Calmodulin poses a mixed chemical problem: its binding surfaces are hydrophobic hollows lined with methionine and phenylalanine, yet their rims are crowded with acidic side chains. A binder has to suit both, often within a single turn of helix. The one studied here was a 75-residue minibinder of three helices, with helix 1 lying mainly against calmodulin's C-terminal lobe and helix 2 against its N-terminal lobe.

Calmodulin sequence: MVDSLTEEQIAEFKEAFSLFDKDGDGNITTKELGTVMRSLGQNPTEAELQDMINEVDADGNGTIDFPEFLTMMARKMADTDTEEEIREAFKVFDKDGNGFISAAELRHVMTNLGEKLSDEEVDEMIREADVDGDGQVNYDEFVKMMLSK

Starting binder sequence: SIPTTEMKILFHMVMIRLTESPEDRFFHMAMAVVEDLRLIRLLKRLIAANPGDDGIREKARRGIRQAQRRHRIPQ

Modelled complex:
């Protein structure tokens, strides 16, 4: 529900919408969506982009306006499947499957995503999540970090 | 915090690759943008809070440039 969002969250979503809506006409097209996805290292097909638009596009005009965008964001924020998504992501980070994310595993994921953070930044990310001070991030710590505001 | 926001960006980027649902992929992509905008705000605050520390300020500026390039956010 859109009314479950704070004014701050709505302002953040509006700012994000503006980045998708490059020409400022109030609508996100498959072209604009594709541009953002490619900047994130993805290579979507036109069919995939159209599917993304179609799932959000309530009035069927082939684009997404801000009310439709905000409604989708509010719905997904209220979704109870979030823990399952966090579990799936944890498996990607925890390459060895030992229940912990090390600095080396984090750097590996960053390389696969095309991100280049310094060793210090990686260490800070581990330290922020590592409540028990063992130098690694377990599942419970990862969940808490992902769900923190 | 800056490290938490950085980890959330990575989480959403991972989910874009894992998620089969087109709507869920779009959601995670939007959240990666939201978290990058938050990261830029936090880094700008870090610069403003440390007027005499060139090391912290340069590190923060590099982080801002990286986040801007990720989503092609204008300066």
């Amino acid at each position: 529900m859109v009314d479950s969002l704070t004014e701050e969250q709505i302002a953040e979503f509006k700012e994000a919408f503006s980045l998708f809506d490059k020409d400022g006409d109030g609508n996100i097209t498959t072209k604009e969506l594709g541009t953002v996805m490619r900047s994130l290292g993805q290579n979507p097909t036109e069919a995939e982009l159209q599917d993304m638009i179609n799932e959000v596009d309530a009035d069927g005009n082939g684009t997404i306006d801000f009310p439709e965008f905000l409604t989708m964001m509010a719905r997904k924020m209220a979704d109870t499947d979030t823990e399952e998504e966090i579990r799936e992501a944890f498996k990607v980070f925890d390459k060895d499957g030992n229940g912990f994310i090390s600095a080396a595993e984090l750097r590996h994921v960053m390389t696969n995503l095309g991100e280049k953070l310094s060793d210090e930044e990686v260490d800070e990310m581990i330290r922020e999540a590592d409540v028990d001070g063992d130098g690694q991030v377990n599942y419970d710590e990862f969940v808490k970090m992902m769900l923190s505001k | 915090s800056i490290p938490t926001t950085e980890m959330k960006i990575l989480f959403h980027m991972v989910m874009i690759r894992l998620t089969e649902s087109p709507e869920d992929r779009f959601f995670h992509m939007a959240m990666a943008v939201v978290e990058d905008l938050r990261l830029i705000r936090l880094l700008k605050r870090l610069i403003a809070a440390n007027p005499g520390d060139d090391g912290i300020r340069e590190k923060a500026r590099r982080g801002i440039r990286q986040a801007q390039r990720r989503h092609r956010i204008p300066q």

All structures and outcomes described here are model predictions, and none was measured in an experiment. Each step mutated the incumbent, meaning the best binder so far, and was judged against it.

## Step 1: L37R

L37R was predicted to be harmless but no improvement, so the starting design remained the incumbent. In binder helix 2, Leu37 had rested against target Glu15, Ala16 and Leu19. Arginine kept only Glu15, with which it formed a salt bridge, and the charge pairing may have offset the lost hydrophobic contact.

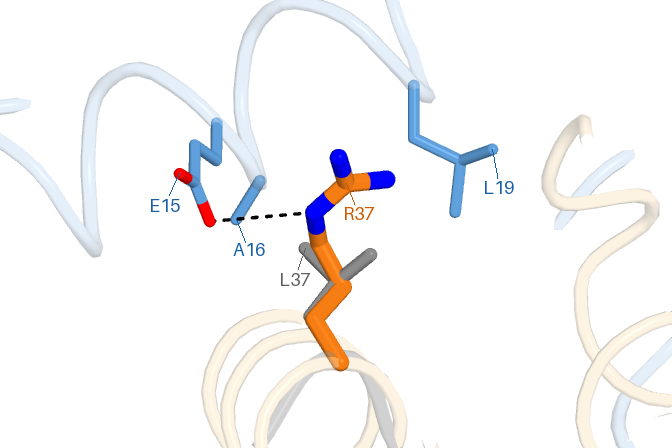
L37R beside target Glu15, Ala16 and Leu19, with the old side chain gray, the new one orange and target residues blue. In every panel, a dashed line is a polar contact in that particular model; the text goes by what most predictions agree on, which may be fewer bonds.

## Step 2: V14A/I73S

Predicted affinity was about the same with V14A/I73S, and the pair was not kept. In binder helix 1, alanine gave up the contacts of Val14 with target Ala89, Val92 and Phe93 and only grazed Leu113. In the binder's tail, Ser73 let go of target Leu19. New contacts elsewhere, including binder Ile16 with target Met37, may have compensated.

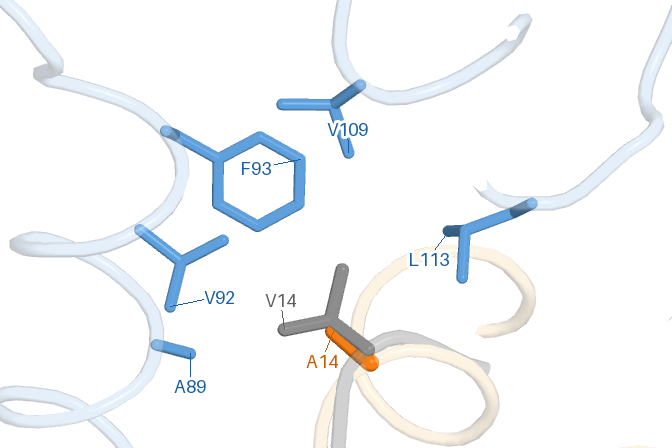
V14A with target Ala89, Val92, Phe93 and Leu113.

## Step 3: R17Y/F27Y

R17Y/F27Y was predicted to be tolerated, without displacing the incumbent. Binder Tyr17 lost the arginine's hydrogen bond to the backbone of target Asn112, but stayed against Leu113 and reached Gln42. Binder Tyr27 met target Met72, Met73, Lys76 and Met77 just as phenylalanine had, suggesting room for a hydroxyl there.

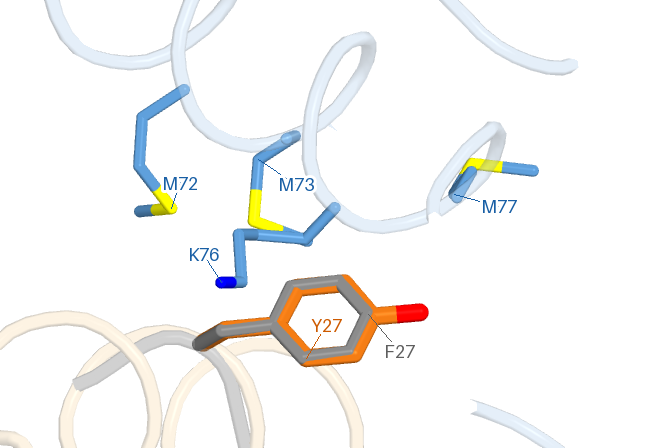
F27Y with target Met72, Met73, Lys76 and Met77.

## Step 4: E23K

The E23K variant was predicted to bind worse and was dropped. Early in binder helix 2, Glu23 had formed a salt bridge with target Arg75, despite lying near the acidic Glu55. Lysine would plausibly turn that attraction to Arg75 into repulsion, but the variant could not be placed reliably on the target, so its contacts are unknown.

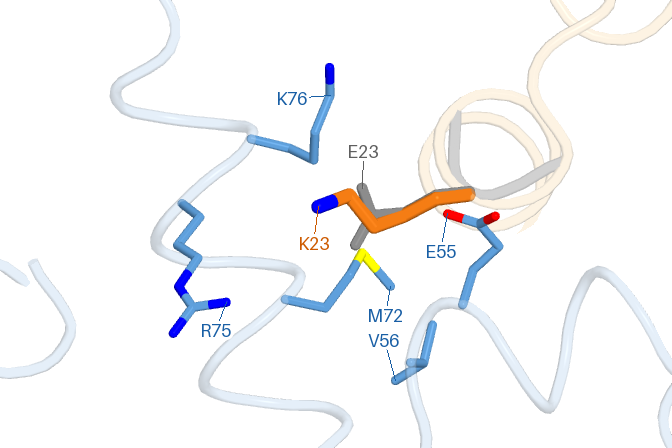
E23K with target Glu55, Met72, Arg75 and Lys76.

## Step 5: M13L/L37Y

M13L/L37Y was predicted to strengthen binding and became the incumbent. Binder Leu13, in helix 1, retained methionine's contacts with target Leu113 and Glu115. Binder Tyr37 touched target Glu15 but no longer Ala16 or Leu19, while binder Val34 gained target Glu12. These contacts offer no clear explanation, and neither mutation was tested alone.

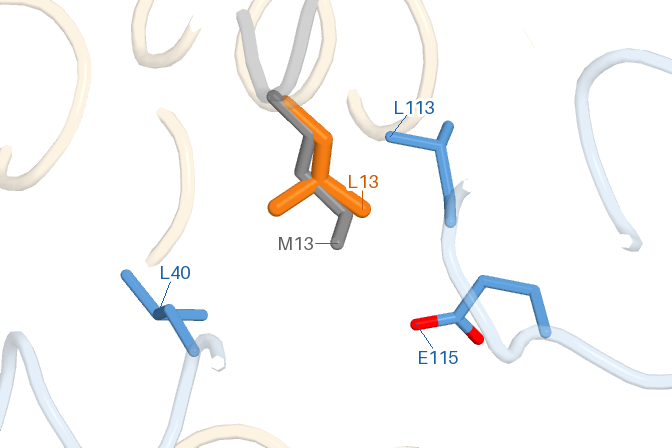
M13L with target Leu40, Leu113 and Glu115.

## Step 6: M29L/D36Y

With M29L/D36Y, predicted affinity was higher, and both helix 2 mutations were carried forward. Binder Leu29 stayed against target Phe20 and Met37 while exchanging Val36 for Leu33. Binder Asp36 had lacked a stable partner, whereas tyrosine lay against target Leu40 and hydrogen-bonded to Glu115. Replacing an idle acid with a ring that reached both lobes may have helped, though its share cannot be separated from that of M29L.

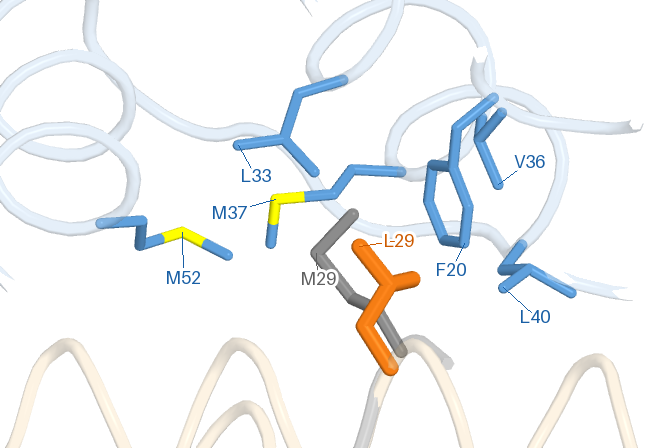
M29L with target Phe20, Leu33, Val36 and Met37.

## Step 7: S1A/R25L

S1A/R25L was predicted to be harmful and was set aside. At the binder's N terminus, alanine lacked the hydroxyl of Ser1, and the hydrogen bond to target Glu128 disappeared. Binder Leu25 touched target Met37 and Met52 as arginine had, but hydrogen bonds from binder Leu13 and Arg17 to target Gln42 and Gly41, respectively, were lost. These polar losses are a plausible cause, with either mutation possibly responsible.

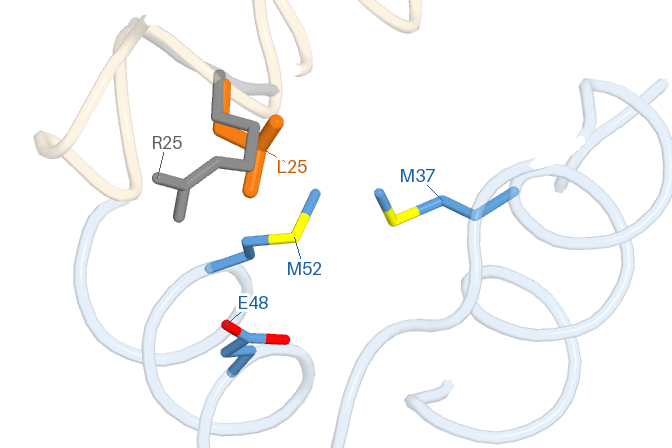
R25L with target Met37, Glu48 and Met52.

## Step 8: A30F/M31A

The A30F/M31A variant was predicted to bind far worse, and the incumbent stood. Midway along binder helix 2, Ala30 had faced target Phe69 and Met73, and phenylalanine extended to Phe20 and Ile28 as well. Meanwhile binder Phe26 lost target Phe69, and binder Ala31 hardly reached target Met73, where methionine had rested. The added ring may have crowded an occupied pocket, although losing the methionine could also have mattered.

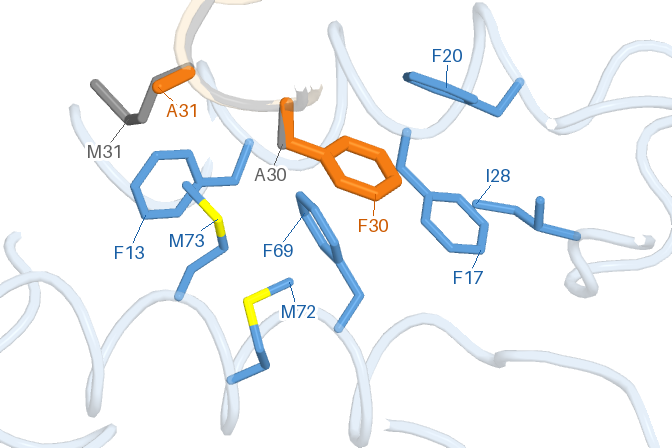
A30F/M31A with target Phe20, Ile28, Phe69 and Met73.

## Step 9: F26L/Y36H

F26L/Y36H left predicted affinity essentially unchanged and was not adopted. Binder Leu26 kept target Met52, Val56 and Met72 but fell short of Leu33, Ile64 and Phe69, which the ring had reached. Binder His36 only brushed target Leu40 and lost the hydrogen bond to Glu115. The contacts do not explain this tolerance, which cautions against crediting step 6 to the tyrosine's particular interactions.

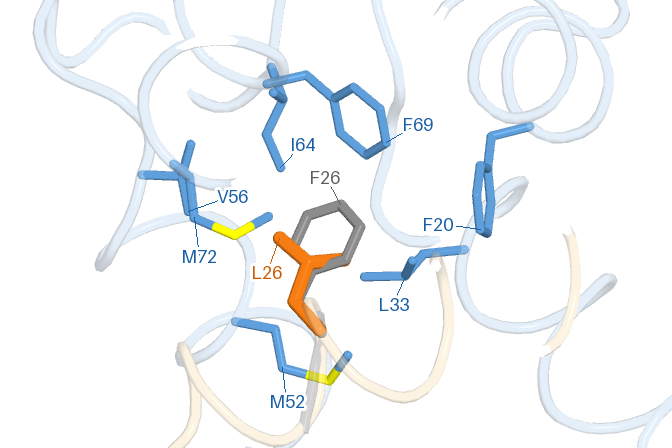
F26L with target Leu33, Met52, Val56, Ile64, Phe69 and Met72.

## Step 10: F11Y/F26L

F11Y/F26L was predicted to be neutral, leaving the incumbent in place. In binder helix 1, Tyr11 held on to target Ile86, Ala89 and Met146 and lost only Glu85. Binder Leu26 made the same reduced contacts as in step 9. Together, the two steps suggest that a smaller hydrophobic side chain sufficed at position 26.

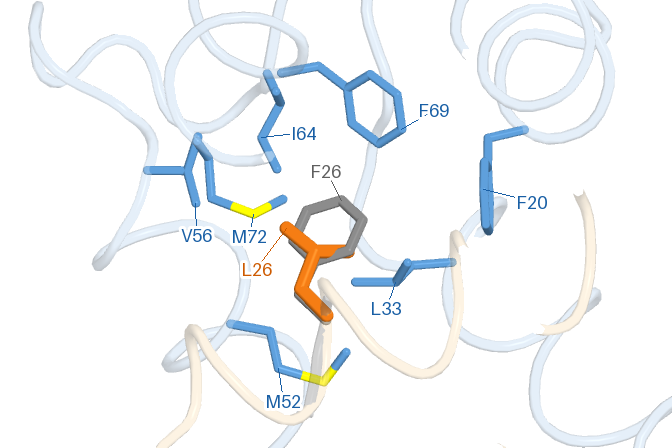
F26L amid target Phe20, Met52, Val56, Phe69 and Met72.

## Step 11: E23L/K59V

E23L/K59V was predicted to weaken binding and was discarded. Binder Leu23 preserved contact with target Glu55, Met72 and Lys76 but could not form the salt bridge to Arg75. In binder helix 3, Val59 lost the lysine's salt bridges to target Glu120 and Glu124. Either loss could have contributed, but a role for the acid at position 23 would also fit step 4.

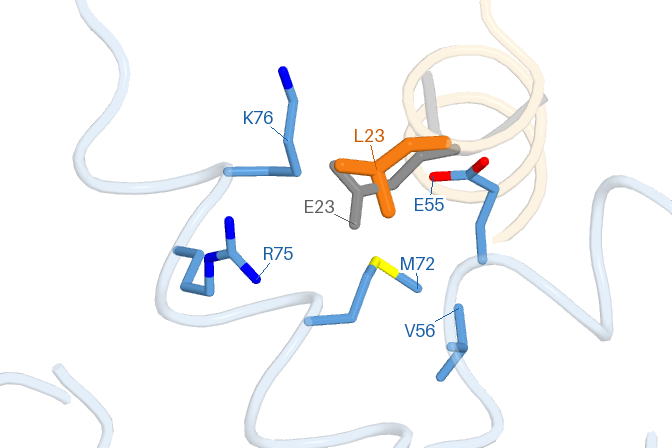
E23L with target Glu55, Met72, Arg75 and Lys76.

## Step 12: E6R/M7W

E6R/M7W was predicted to be advantageous, and this helix 1 pair joined the incumbent. Binder Glu6 had sat near the like charge of target Glu121, with which arginine now formed a salt bridge. Binder Trp7 kept most of methionine's contacts in the C-terminal pocket, added target Phe93, Ile101 and Val137, and hydrogen-bonded to the backbone of Met125. Matched charges and a fuller pocket are both reasonable explanations, and no variant separated them.

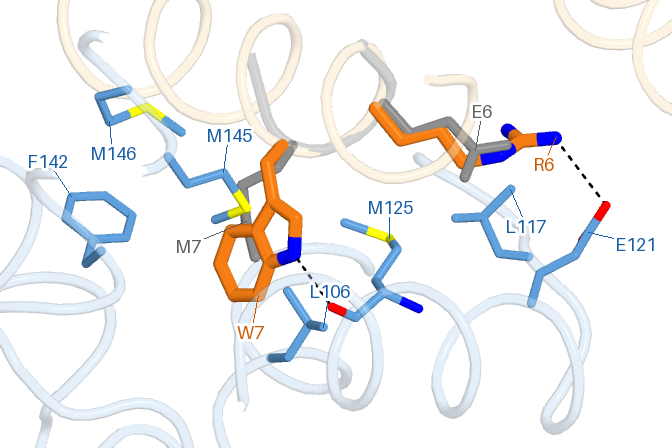
E6R/M7W with target Leu106, Glu121, Met125, Phe142 and Met145.

## Step 13: H71L

With H71L alone, the design was predicted to bind far better and became the incumbent. In binder helix 3, His71 had touched target Leu40, whereas leucine settled against target Leu19, which binder Ile73 vacated. Binder Arg72 also gained contact with target Ser39, and the backbone of binder Leu13 hydrogen-bonded to target Gln42. An aliphatic side chain probably suited this nonpolar patch better than the polar imidazole, and the surrounding adjustments may have added to the effect.

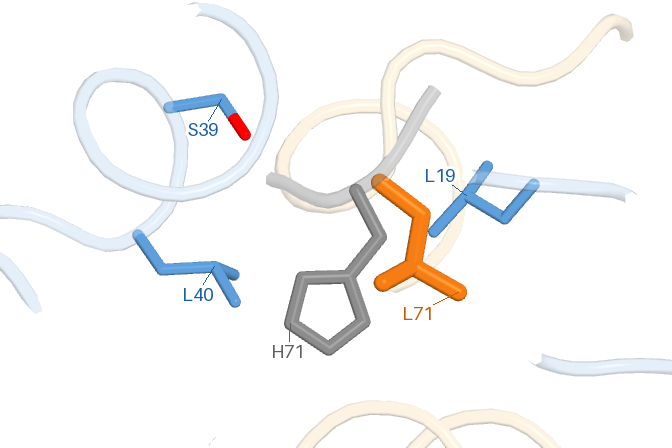
H71L with target Leu19, Ser39 and Leu40.

## Step 14: L10N/F11R

L10N/F11R was predicted to be tolerated, with no gain, and was not retained. Binder Asn10 kept target Met110 and traded Phe93 and Glu115 for Leu113. Binder Arg11 lost target Glu85 but still lay against Ile86, Ala89 and Met146, perhaps because its aliphatic stem could stand in for the ring.

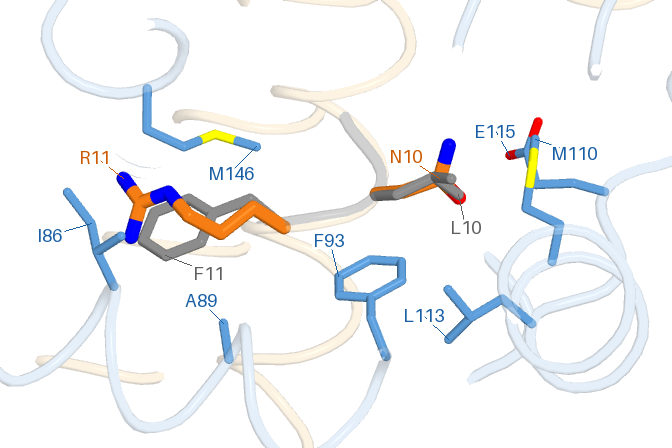
L10N/F11R with target Ile86, Ala89, Phe93, Met110 and Met146.

## Step 15: V33A/R38E

Predicted affinity was lower for V33A/R38E, so the incumbent stayed. In binder helix 2, Val33 had covered target Ala16, Leu19 and Phe20, of which alanine reached only Ala16. R38E replaced a salt bridge to target Glu12 with a close approach of like charges, and binder Arg41 lost its own bridge to that glutamate. Poorer packing and repulsion were both plausible costs.

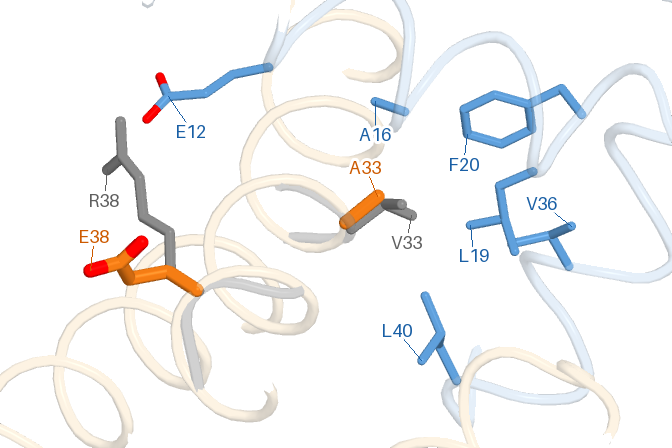
V33A/R38E with target Glu12, Ala16, Leu19 and Phe20.

## Step 16: L18N/Y37M

L18N/Y37M was predicted to be damaging and was left behind. Late in binder helix 1, Leu18 had leaned on target Glu88 and Val92, which asparagine scarcely reached. Binder Met37 kept target Glu15 and added Ala16 and Leu19. The lost hydrophobic contact at position 18 is one possible cause, but the step also removed a tyrosine that had arrived with an earlier predicted gain.

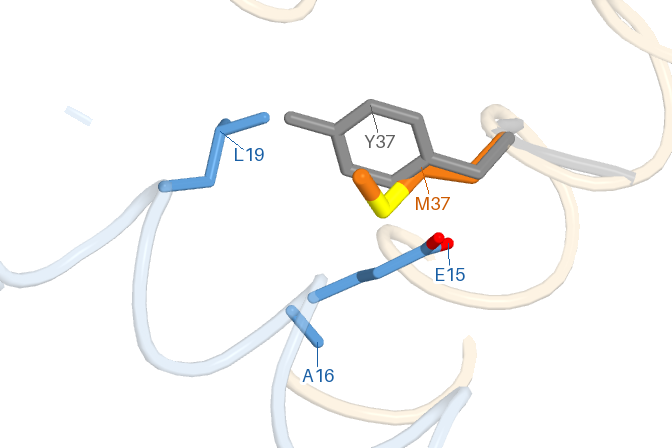
Y37M with target Glu15, Ala16 and Leu19.

## Step 17: R17E/A30F

The R17E/A30F variant was predicted to bind worse and was not kept. Binder Glu17 retained a hydrogen bond to target Gln42 but lost arginine's hold on Gly41, Asn112 and Leu113. Binder Phe30 pushed in among target Phe13, Ala16, Phe17 and Phe20, while binder Phe27 lost target Met72. As in step 8, a neighbouring ring gave up a contact, which suggests crowding, although A30F was never tested alone.

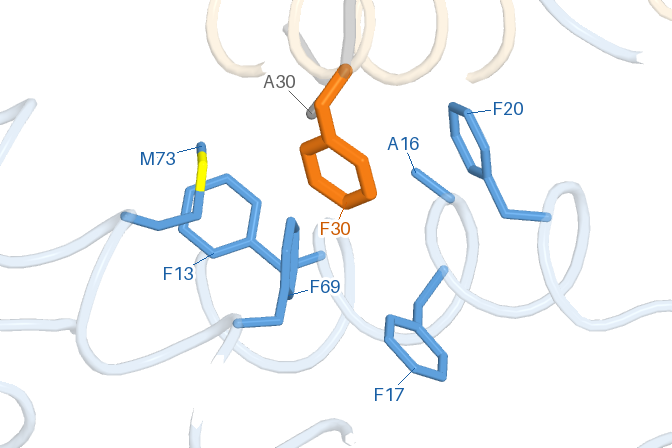
A30F with target Phe13, Phe17, Phe20, Phe69 and Met73.

## The resulting design

The best design was the incumbent from step 13, carrying E6R/M7W/M13L/M29L/D36Y/L37Y/H71L. It was predicted to bind far better than the start, and its interface was modelled with confidence.

Final binder sequence: SIPTTRWKILFHLVMIRLTESPEDRFFHLAMAVVEYYRLIRLLKRLIAANPGDDGIREKARRGIRQAQRRLRIPQ

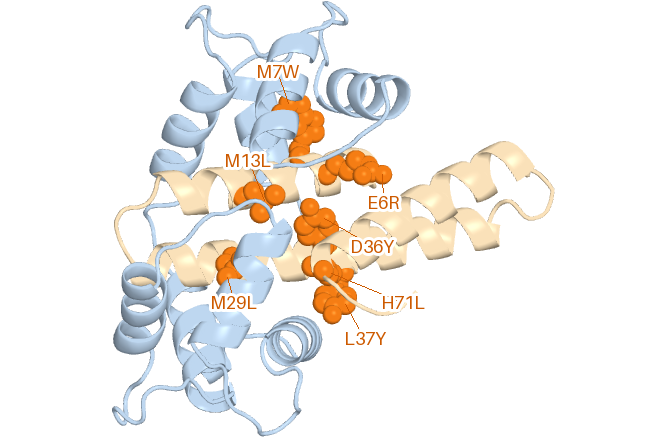
The whole final complex, with calmodulin pale blue, the binder pale orange and side chains that differ from the start as orange spheres.

## What calmodulin wants from a binder

The predictions favored hydrophobic side chains sized to each lobe. In the C-terminal lobe, the best binder placed a large aromatic, Trp7, in the pocket, with Leu18 farther along the helix. In the N-terminal lobe it used Phe26, Phe27, Leu29 and Val33 around a small Ala30. Leucine at binder position 71, against target Leu19, was the only gain traced to a single mutation. Binder positions 10, 11, 14, 26 and 36 accepted substitutions despite losing contacts.

Around the pockets, the predictions favored matching the local charge: binder Arg6, Arg38 and Lys59 faced target glutamates, while binder Glu23 faced target Arg75, so positive charge was not welcome everywhere on this acidic protein. They argued directly against lysine at binder position 23. On the weaker evidence of paired mutations, they also argued against a bulky ring at 30, acids at 17 and 38, trimming the hydrophobic side chains at 31 and 33, a polar residue at 18, and nonpolar replacements at 1, 23, 25 and 59.